# Mutating a minibinder against ADP-ribosylation factor

Target, eukaryotic ADP-ribosylation factor: MGLTFTKLFSRLFAKKEMRILMVGLDAAGKTTILYKLKLGEIVTTIPTIGFNVETVEYKNISFTVWDVGGQDKIRPLWRHYFQNTQGLIFVVDSNDRDRVVEARDELHRMLNEDELRDAVLLVFANKQDLPNAMNAAEITDKLGLHSLRQRHWYIQSTCATSGEGLYEGLDWLSNNIANKVIIL

Starting binder: PSVEEFIEILMEADELMERGSREDLEEAERRLKVVIVEMEPEAPGNHVVKVLLTIGQNMLKEAQRRLQ

The two are predicted to dock like this:
């Protein structure tokens, strides 16, 4: 129904190869979002020593889901994998108050990596369909997004299972990746 | 070599690059060239190895840039 997500990313197809990286705690909804994009076959890795990656390649863009809930042994190497990352999507379970501080800590650890310095940040405050979910303003506060002085960021309320909010967030992301390349 | 062995080699090369002396960068470059050759034939059939190969190739480019 309606506009496909492939048209959103068409602004990026003439550019150099890039990665859009999607992260967040386990069970936040990352895989559901990747499937909703309908960009092609999703390739997964077997979780050997905690390395869980799901990737779909479409044109010049690698859409990669990284599940950081595994072992920390490979963590020093991930920065080298994420070279050419222009967009970072952080998915948070808005109904999981018990882990929101853990999510904050993980987000800020990732944002401190030099290889992600140039990535625009999109936060999906996911699971907004649940009656007690934290709203986007509360998630903004709990994740400390206002403290990000050198990062272009946006937060979008989503329900990944219905698809609500995904188009709006990804439209923002695509536009802001495209505009950033011009500012070089 | 196994996936775990590839990871260990890459971790050691990363450590050398973090130390950053010319000698450490040259050693990292040597090890990366070897492990990349070993990973290349396995990558088409193993997505974990594909990821590790990308990591190794990016590390090699960075080490070579710093040695210029």

All structures and effects described here are computed predictions, with no binding measurements behind them.

## T to I at position 54

Introduced into the starting binder, the first parent sequence, T to I at position 54 is not predicted to alter binding. Both side chains rest against target Y81, so trading threonine's hydroxyl for more hydrocarbon brings no new partner. T54 stays.

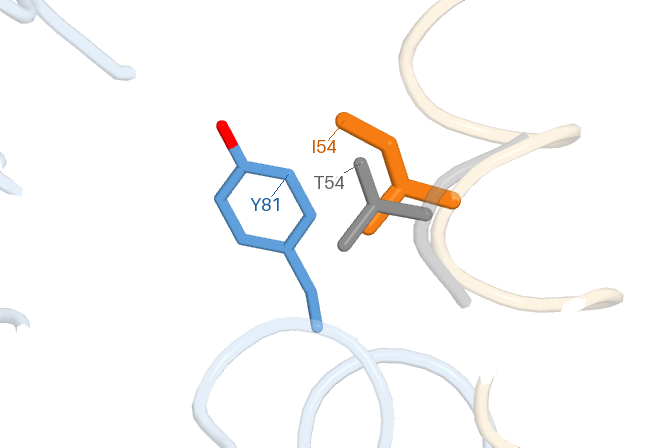
T to I at position 54 beside target Y81, with the old side chain gray, the new one orange and target residues blue. In every panel, a dashed line is a polar contact in that particular model; only those that persist from model to model count as bonds in the text.

## I to N at position 55

I to N at position 55 seems to diminish predicted affinity sharply, and the mutant cannot be placed reliably on the target. I55, in the binder's third helix, lies against target L77 and Y81. Burying a polar amide on such a hydrophobic patch is probably costly, and the mutation is dropped.

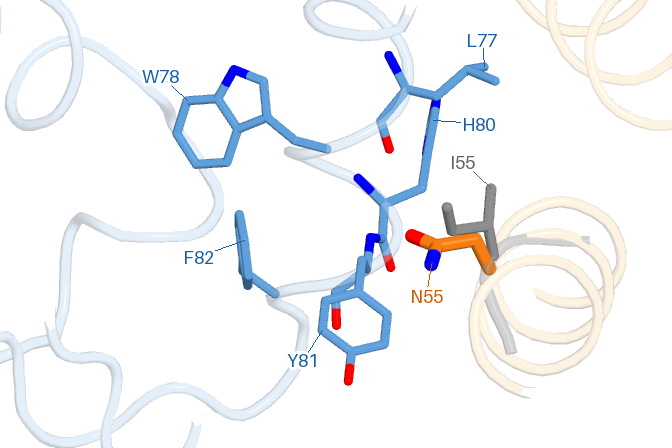
I to N at position 55, laid onto the parent's pose, near target L77, H80 and Y81.

## E to K at position 8 and V to A at position 51

Judged against the parent sequence, E to K at position 8 with V to A at position 51 confers essentially no change in predicted binding. Neither residue at position 8 touches the target consistently. A51 still meets target F51 but falls short of Y81, and binder M11 loses target P76. These losses appear tolerable, though the pair is not kept.

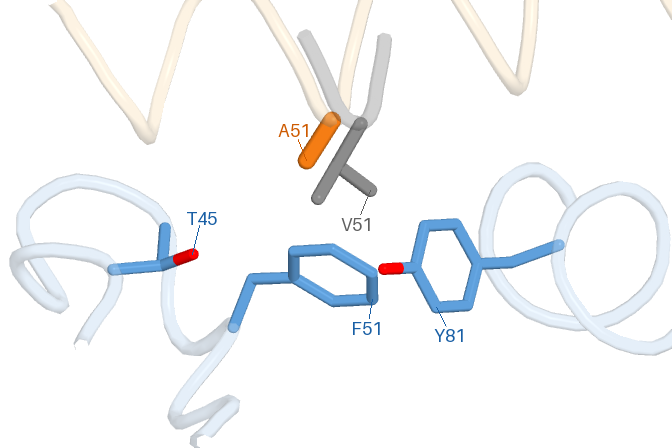
V to A at position 51, with target T45, F51 and Y81.

## M to Y at positions 11 and 59

The binder with M to Y at both positions 11 and 59 is predicted to underperform the parent sequence badly, and its binding mode becomes uncertain. M11, in the first helix, covers target P76 and L77, while M59, in the third, meets target H80. Rigid rings may not fit where flexible methionines do, but either mutation could be responsible. Both methionines remain.

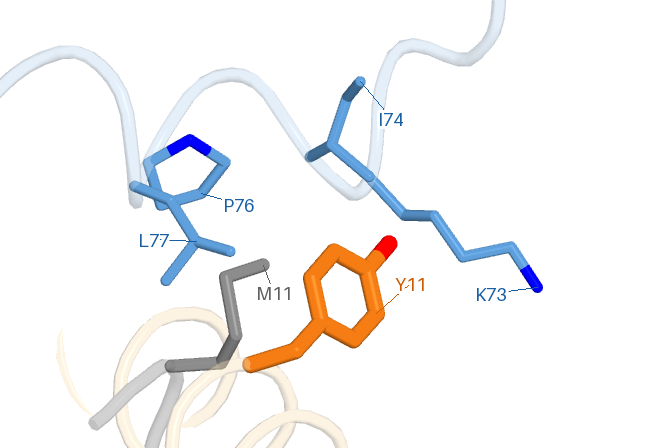
M to Y at position 11, with target K73, I74, P76 and L77.

## I to M at position 55 and K to M at position 61

Swapped into the parent sequence, I to M at position 55 and K to M at position 61 boost predicted binding. M55 keeps target L77 and Y81 and also reaches W66 and H80, as suits a longer, unbranched hydrophobic chain. Position 61 has no lasting target contact before or after. That makes M55 the likelier contributor, although the two are not tested apart. This mutant becomes the parent sequence.

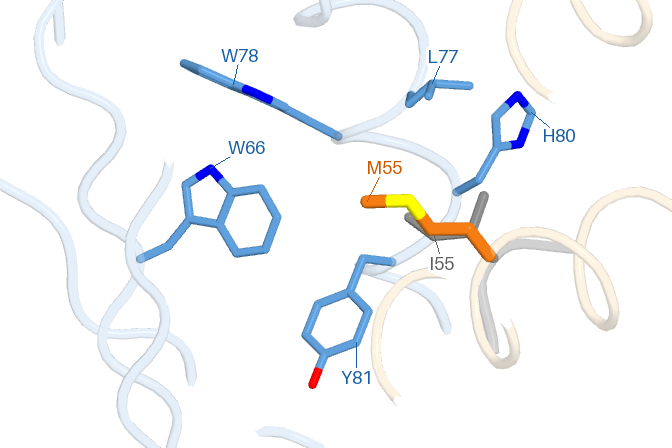
I to M at position 55, with target W66, L77, H80 and Y81.

## V to N at position 48 and V to F at position 51

V to N at position 48 with V to F at position 51 seems to diminish modelled affinity. Position 48 trades target T45 for I46, hydrogen bonding to its backbone. The new phenylalanine retains target F51 and Y81 and adds T45, P47, V53 and W66.

However, binder H47 loses target T44 and T45, binder M55 loses target W66, and binder R66 approaches the similarly charged target R79. The pair may shift the binder at the expense of existing contacts, and it is discarded.

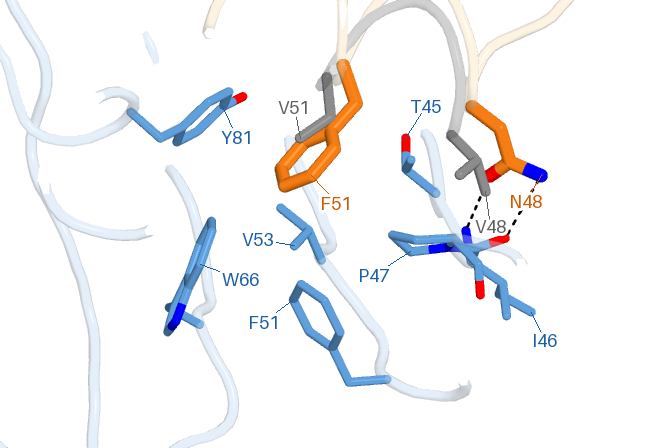
V to N at position 48 and V to F at position 51, with target T45, I46, F51, W66 and Y81.

## L to Y at position 10

Relative to the parent sequence, L to Y at position 10 confers diminished predicted binding. Both residues touch target L77, and binder V48 even gains target I46, so the contacts do not explain the decline. L10 is retained.

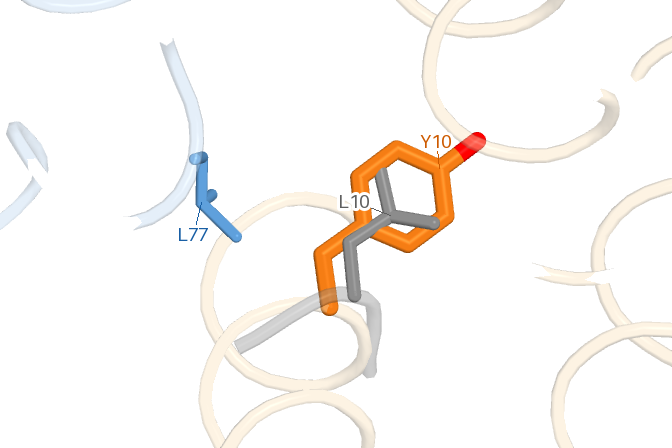
L to Y at position 10, beside target L77.

## V to A at position 48

The binder with V to A at position 48 is expected to outbind the parent sequence. Alanine still touches target T45, while binder H47 gains a hydrogen bond to target T55 and binder V51 reaches target V53. The smaller, helix-favoring residue plausibly lets this end of the third helix settle against the target's strand. A48 joins the parent sequence.

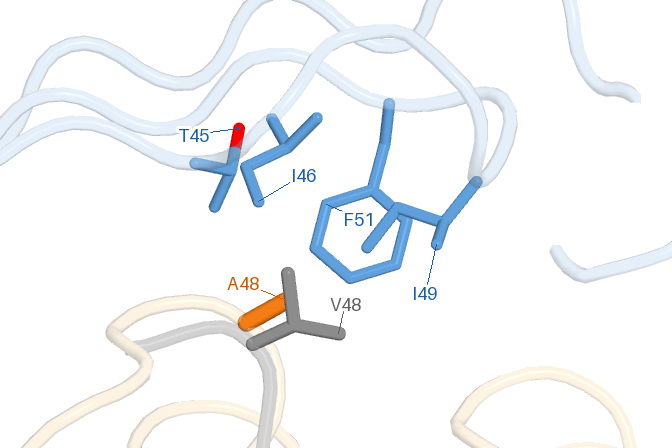
V to A at position 48, with target T45, I46, I49 and F51.

## N to W at position 58 and M to I at position 59

Placed in the parent sequence, N to W at position 58 and M to I at position 59 severely impair predicted binding, leaving no dependable model of the complex. In the parent, N58 hydrogen bonds to target Q83 and the backbone of H80, and M59 lies against target L77 and H80. Tryptophan cannot reproduce the amide's bonding, and isoleucine has less reach than methionine. This mutant cannot separate those effects and is set aside.

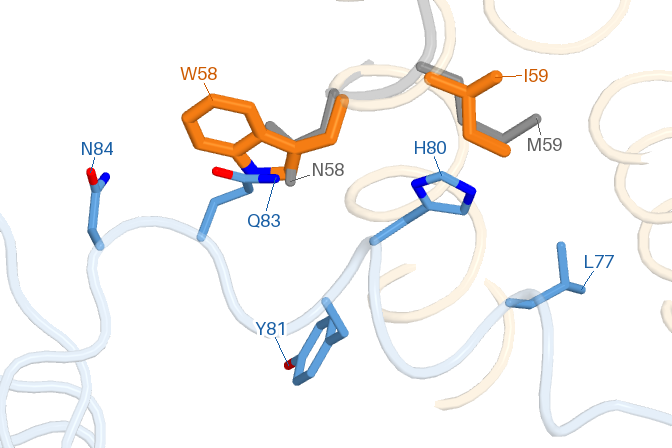
N to W at position 58 and M to I at position 59, with target L77, H80, Q83 and N84.

## N to W at position 58

N to W at position 58 alone seems to diminish computed affinity greatly. The ring leans on target Q83 and N84, but asparagine's hydrogen bonds vanish. Binder V51 also loses target W66, M59 loses target L77, and E62 loses its salt bridge to target R79. This mutation suffices for a large decline, suggesting that the compact amide helps seat the helix. N58 stays.

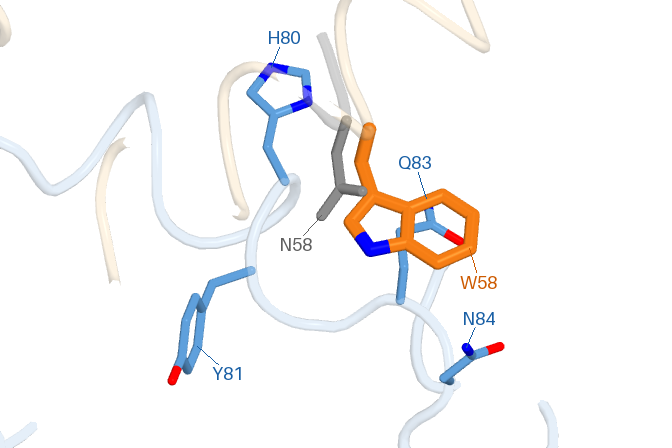
N to W at position 58, with target H80, Y81, Q83 and N84.

## T to Y at position 54

Judged against the parent sequence, T to Y at position 54 confers improved predicted binding. Threonine touches only target Y81. Tyrosine preserves that contact, lies along target R19, and hydrogen bonds to R19, N84 and the backbone of Q83. A long ring with a polar tip apparently reaches partners that neither threonine nor isoleucine can. Y54 is carried forward.

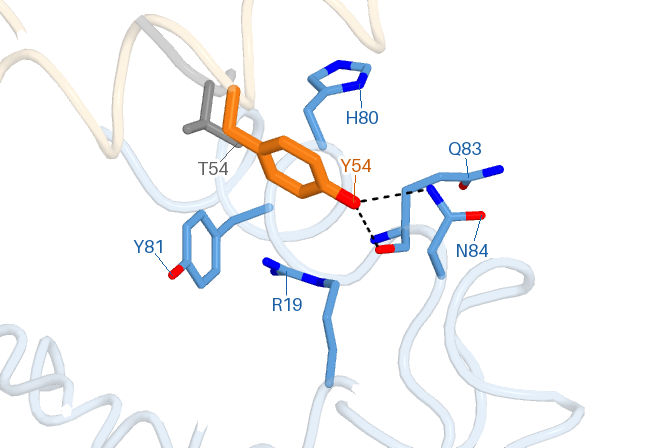
T to Y at position 54, with target R19, Y81, Q83 and N84.

## I to Q at position 7

The binder with I to Q at position 7 is predicted to underperform the parent sequence. I7, in the first helix, only grazes target I74 and L77, whereas glutamine lies against target I49 and I74. Those hydrophobic neighbors offer its amide little, which may explain the decline. I7 remains.

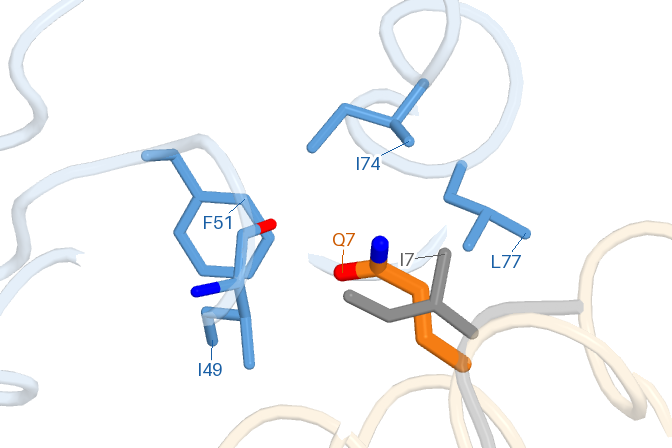
I to Q at position 7, with target I49, F51, I74 and L77.

## N to R at position 46

Swapped into the parent sequence, N to R at position 46 impairs predicted binding. Neither side chain at this loop position holds a target contact, yet binder K50 loses its salt bridge to target E57 and binder V51 loses target V53. The effect is presumably indirect, perhaps through the way the loop positions the third helix. N46 is kept.

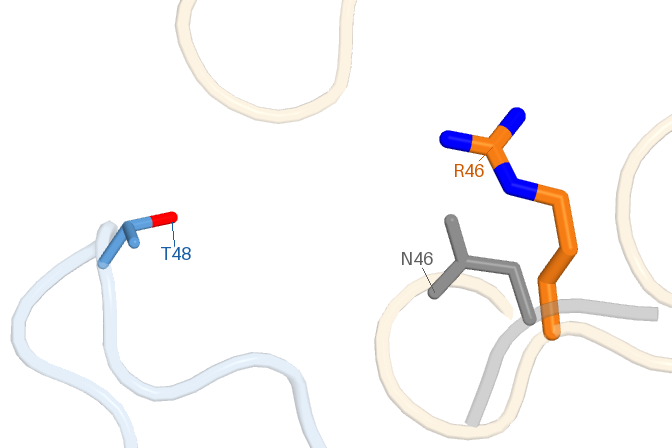
N to R at position 46, with target T48.

## Y to E at position 54

Y to E at position 54 seems to diminish modelled affinity. Glutamate forms a salt bridge with target R19 and still touches Y81, but gives up the hydrogen bonds to N84 and the Q83 backbone. Charge pairing apparently cannot replace tyrosine's combination of ring surface and polar reach, so Y54 stays.

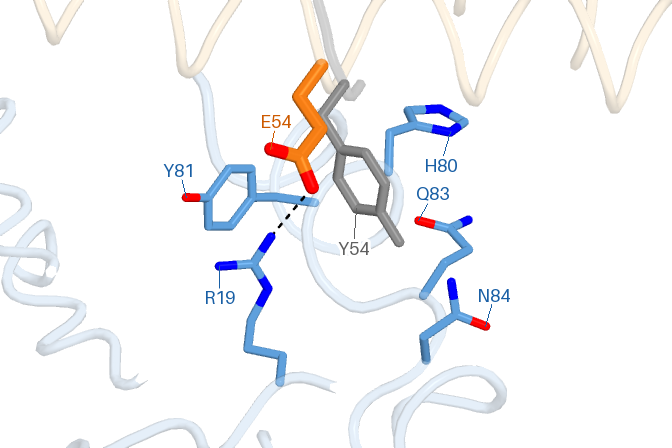
Y to E at position 54, with target R19, Y81, Q83 and N84.

## D to L at position 14 and A to I at position 48

Compared with the parent sequence, D to L at position 14 with A to I at position 48 confers much weaker predicted binding. Leucine exchanges aspartate's hydrogen bond to target H80 for nonpolar contact with P76 and L77. Isoleucine adds target I49 to alanine's current partners, T45 and F51.

Meanwhile, the salt bridge from binder E18 to target R79 breaks, binder V51 loses target V53, and binder L52 loses target F51. Lost polar pairing, crowding at position 48, or both could be responsible. Neither mutation is kept.

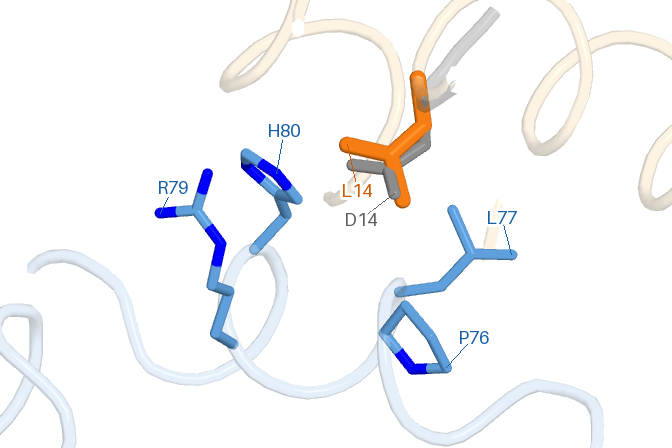
D to L at position 14, with target P76, L77, R79 and H80.

## D to W at position 14 and A to F at position 48

The binder with D to W at position 14 and A to F at position 48 is expected to underperform the parent sequence. W14 lies against target L77, R79 and H80 without aspartate's hydrogen bond, and F48 touches target T45, I49 and F51. Again binder E18 parts from target R79, and binder L52 from target F51. Added hydrophobic bulk seems not to repay these losses, though the blame cannot be divided. D14 and A48 remain.

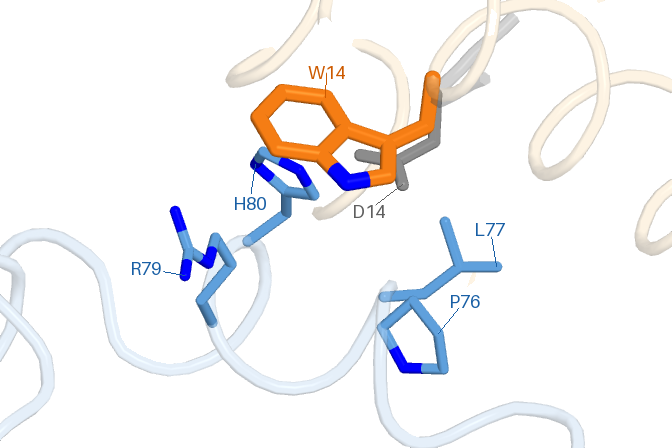
D to W at position 14, with target P76, L77, R79 and H80.

## Y to T at position 54 and M to I at position 55

Introduced into the parent sequence, Y to T at position 54 and M to I at position 55 impair predicted binding. Both restore starting residues. T54 keeps only target Y81, surrendering tyrosine's hydrogen bonds. I55 holds target L77, H80 and Y81 but misses W66, and binder M59 loses target L77. The result fits the earlier gains without isolating either position, and the parent sequence stands.

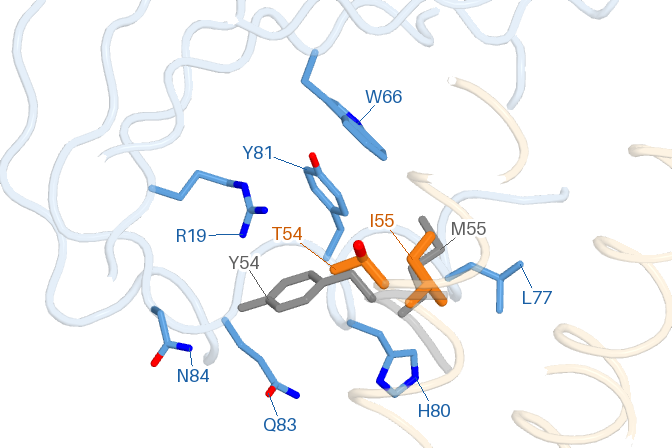
Y to T at position 54 and M to I at position 55, with target R19, W66, Y81, Q83 and N84.

## The final design

The best design combines V to A at position 48, T to Y at position 54, I to M at position 55 and K to M at position 61. It is predicted to bind far better than the starting binder, with a confidently modelled interface.

Final binder: PSVEEFIEILMEADELMERGSREDLEEAERRLKVVIVEMEPEAPGNHAVKVLLYMGQNMLMEAQRRLQ

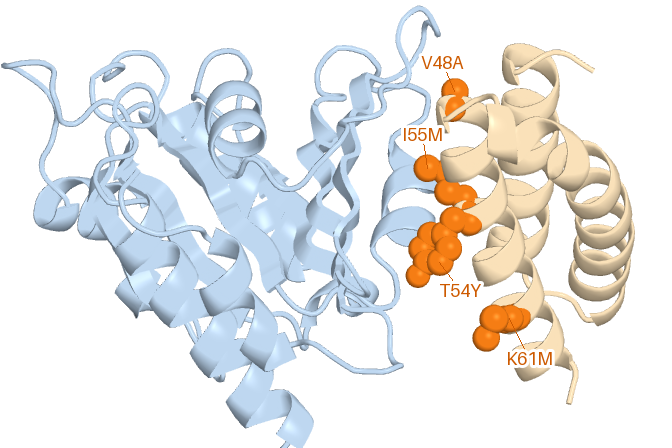
The final complex, with the target pale blue, the binder pale orange and the side chains that differ from the start as orange spheres.

## What this target wants from a binder

The predictions favor a helix that covers target F51, W66, L77 and Y81 with moderately sized hydrophobic side chains, here binder V51, L52, M55 and M59. Position 55 appears to need a nonpolar residue, with methionine reaching furthest. Position 48 does best with a small alanine. From the first helix, binder L10 and M11 extend the cover over target P76 and L77.

Around that patch, the models favor well-placed polar groups. Tyrosine at position 54 reaches target R19, Q83 and N84, and asparagine at position 58 bonds to the target H80 backbone. Binder D14 pairs with target H80, E18 and E62 with target R79, H47 with target T55, and K50 with target E57.

The predictions argue against polar amides at positions 7 and 55, tyrosine at 10, arginine at 46, glutamate in place of Y54, and tryptophan at 58. Enlarging positions 11, 14, 48, 51 or 59 is also suspect, although that evidence comes only from paired mutations. On this surface, added contacts tend to help when the existing ones survive.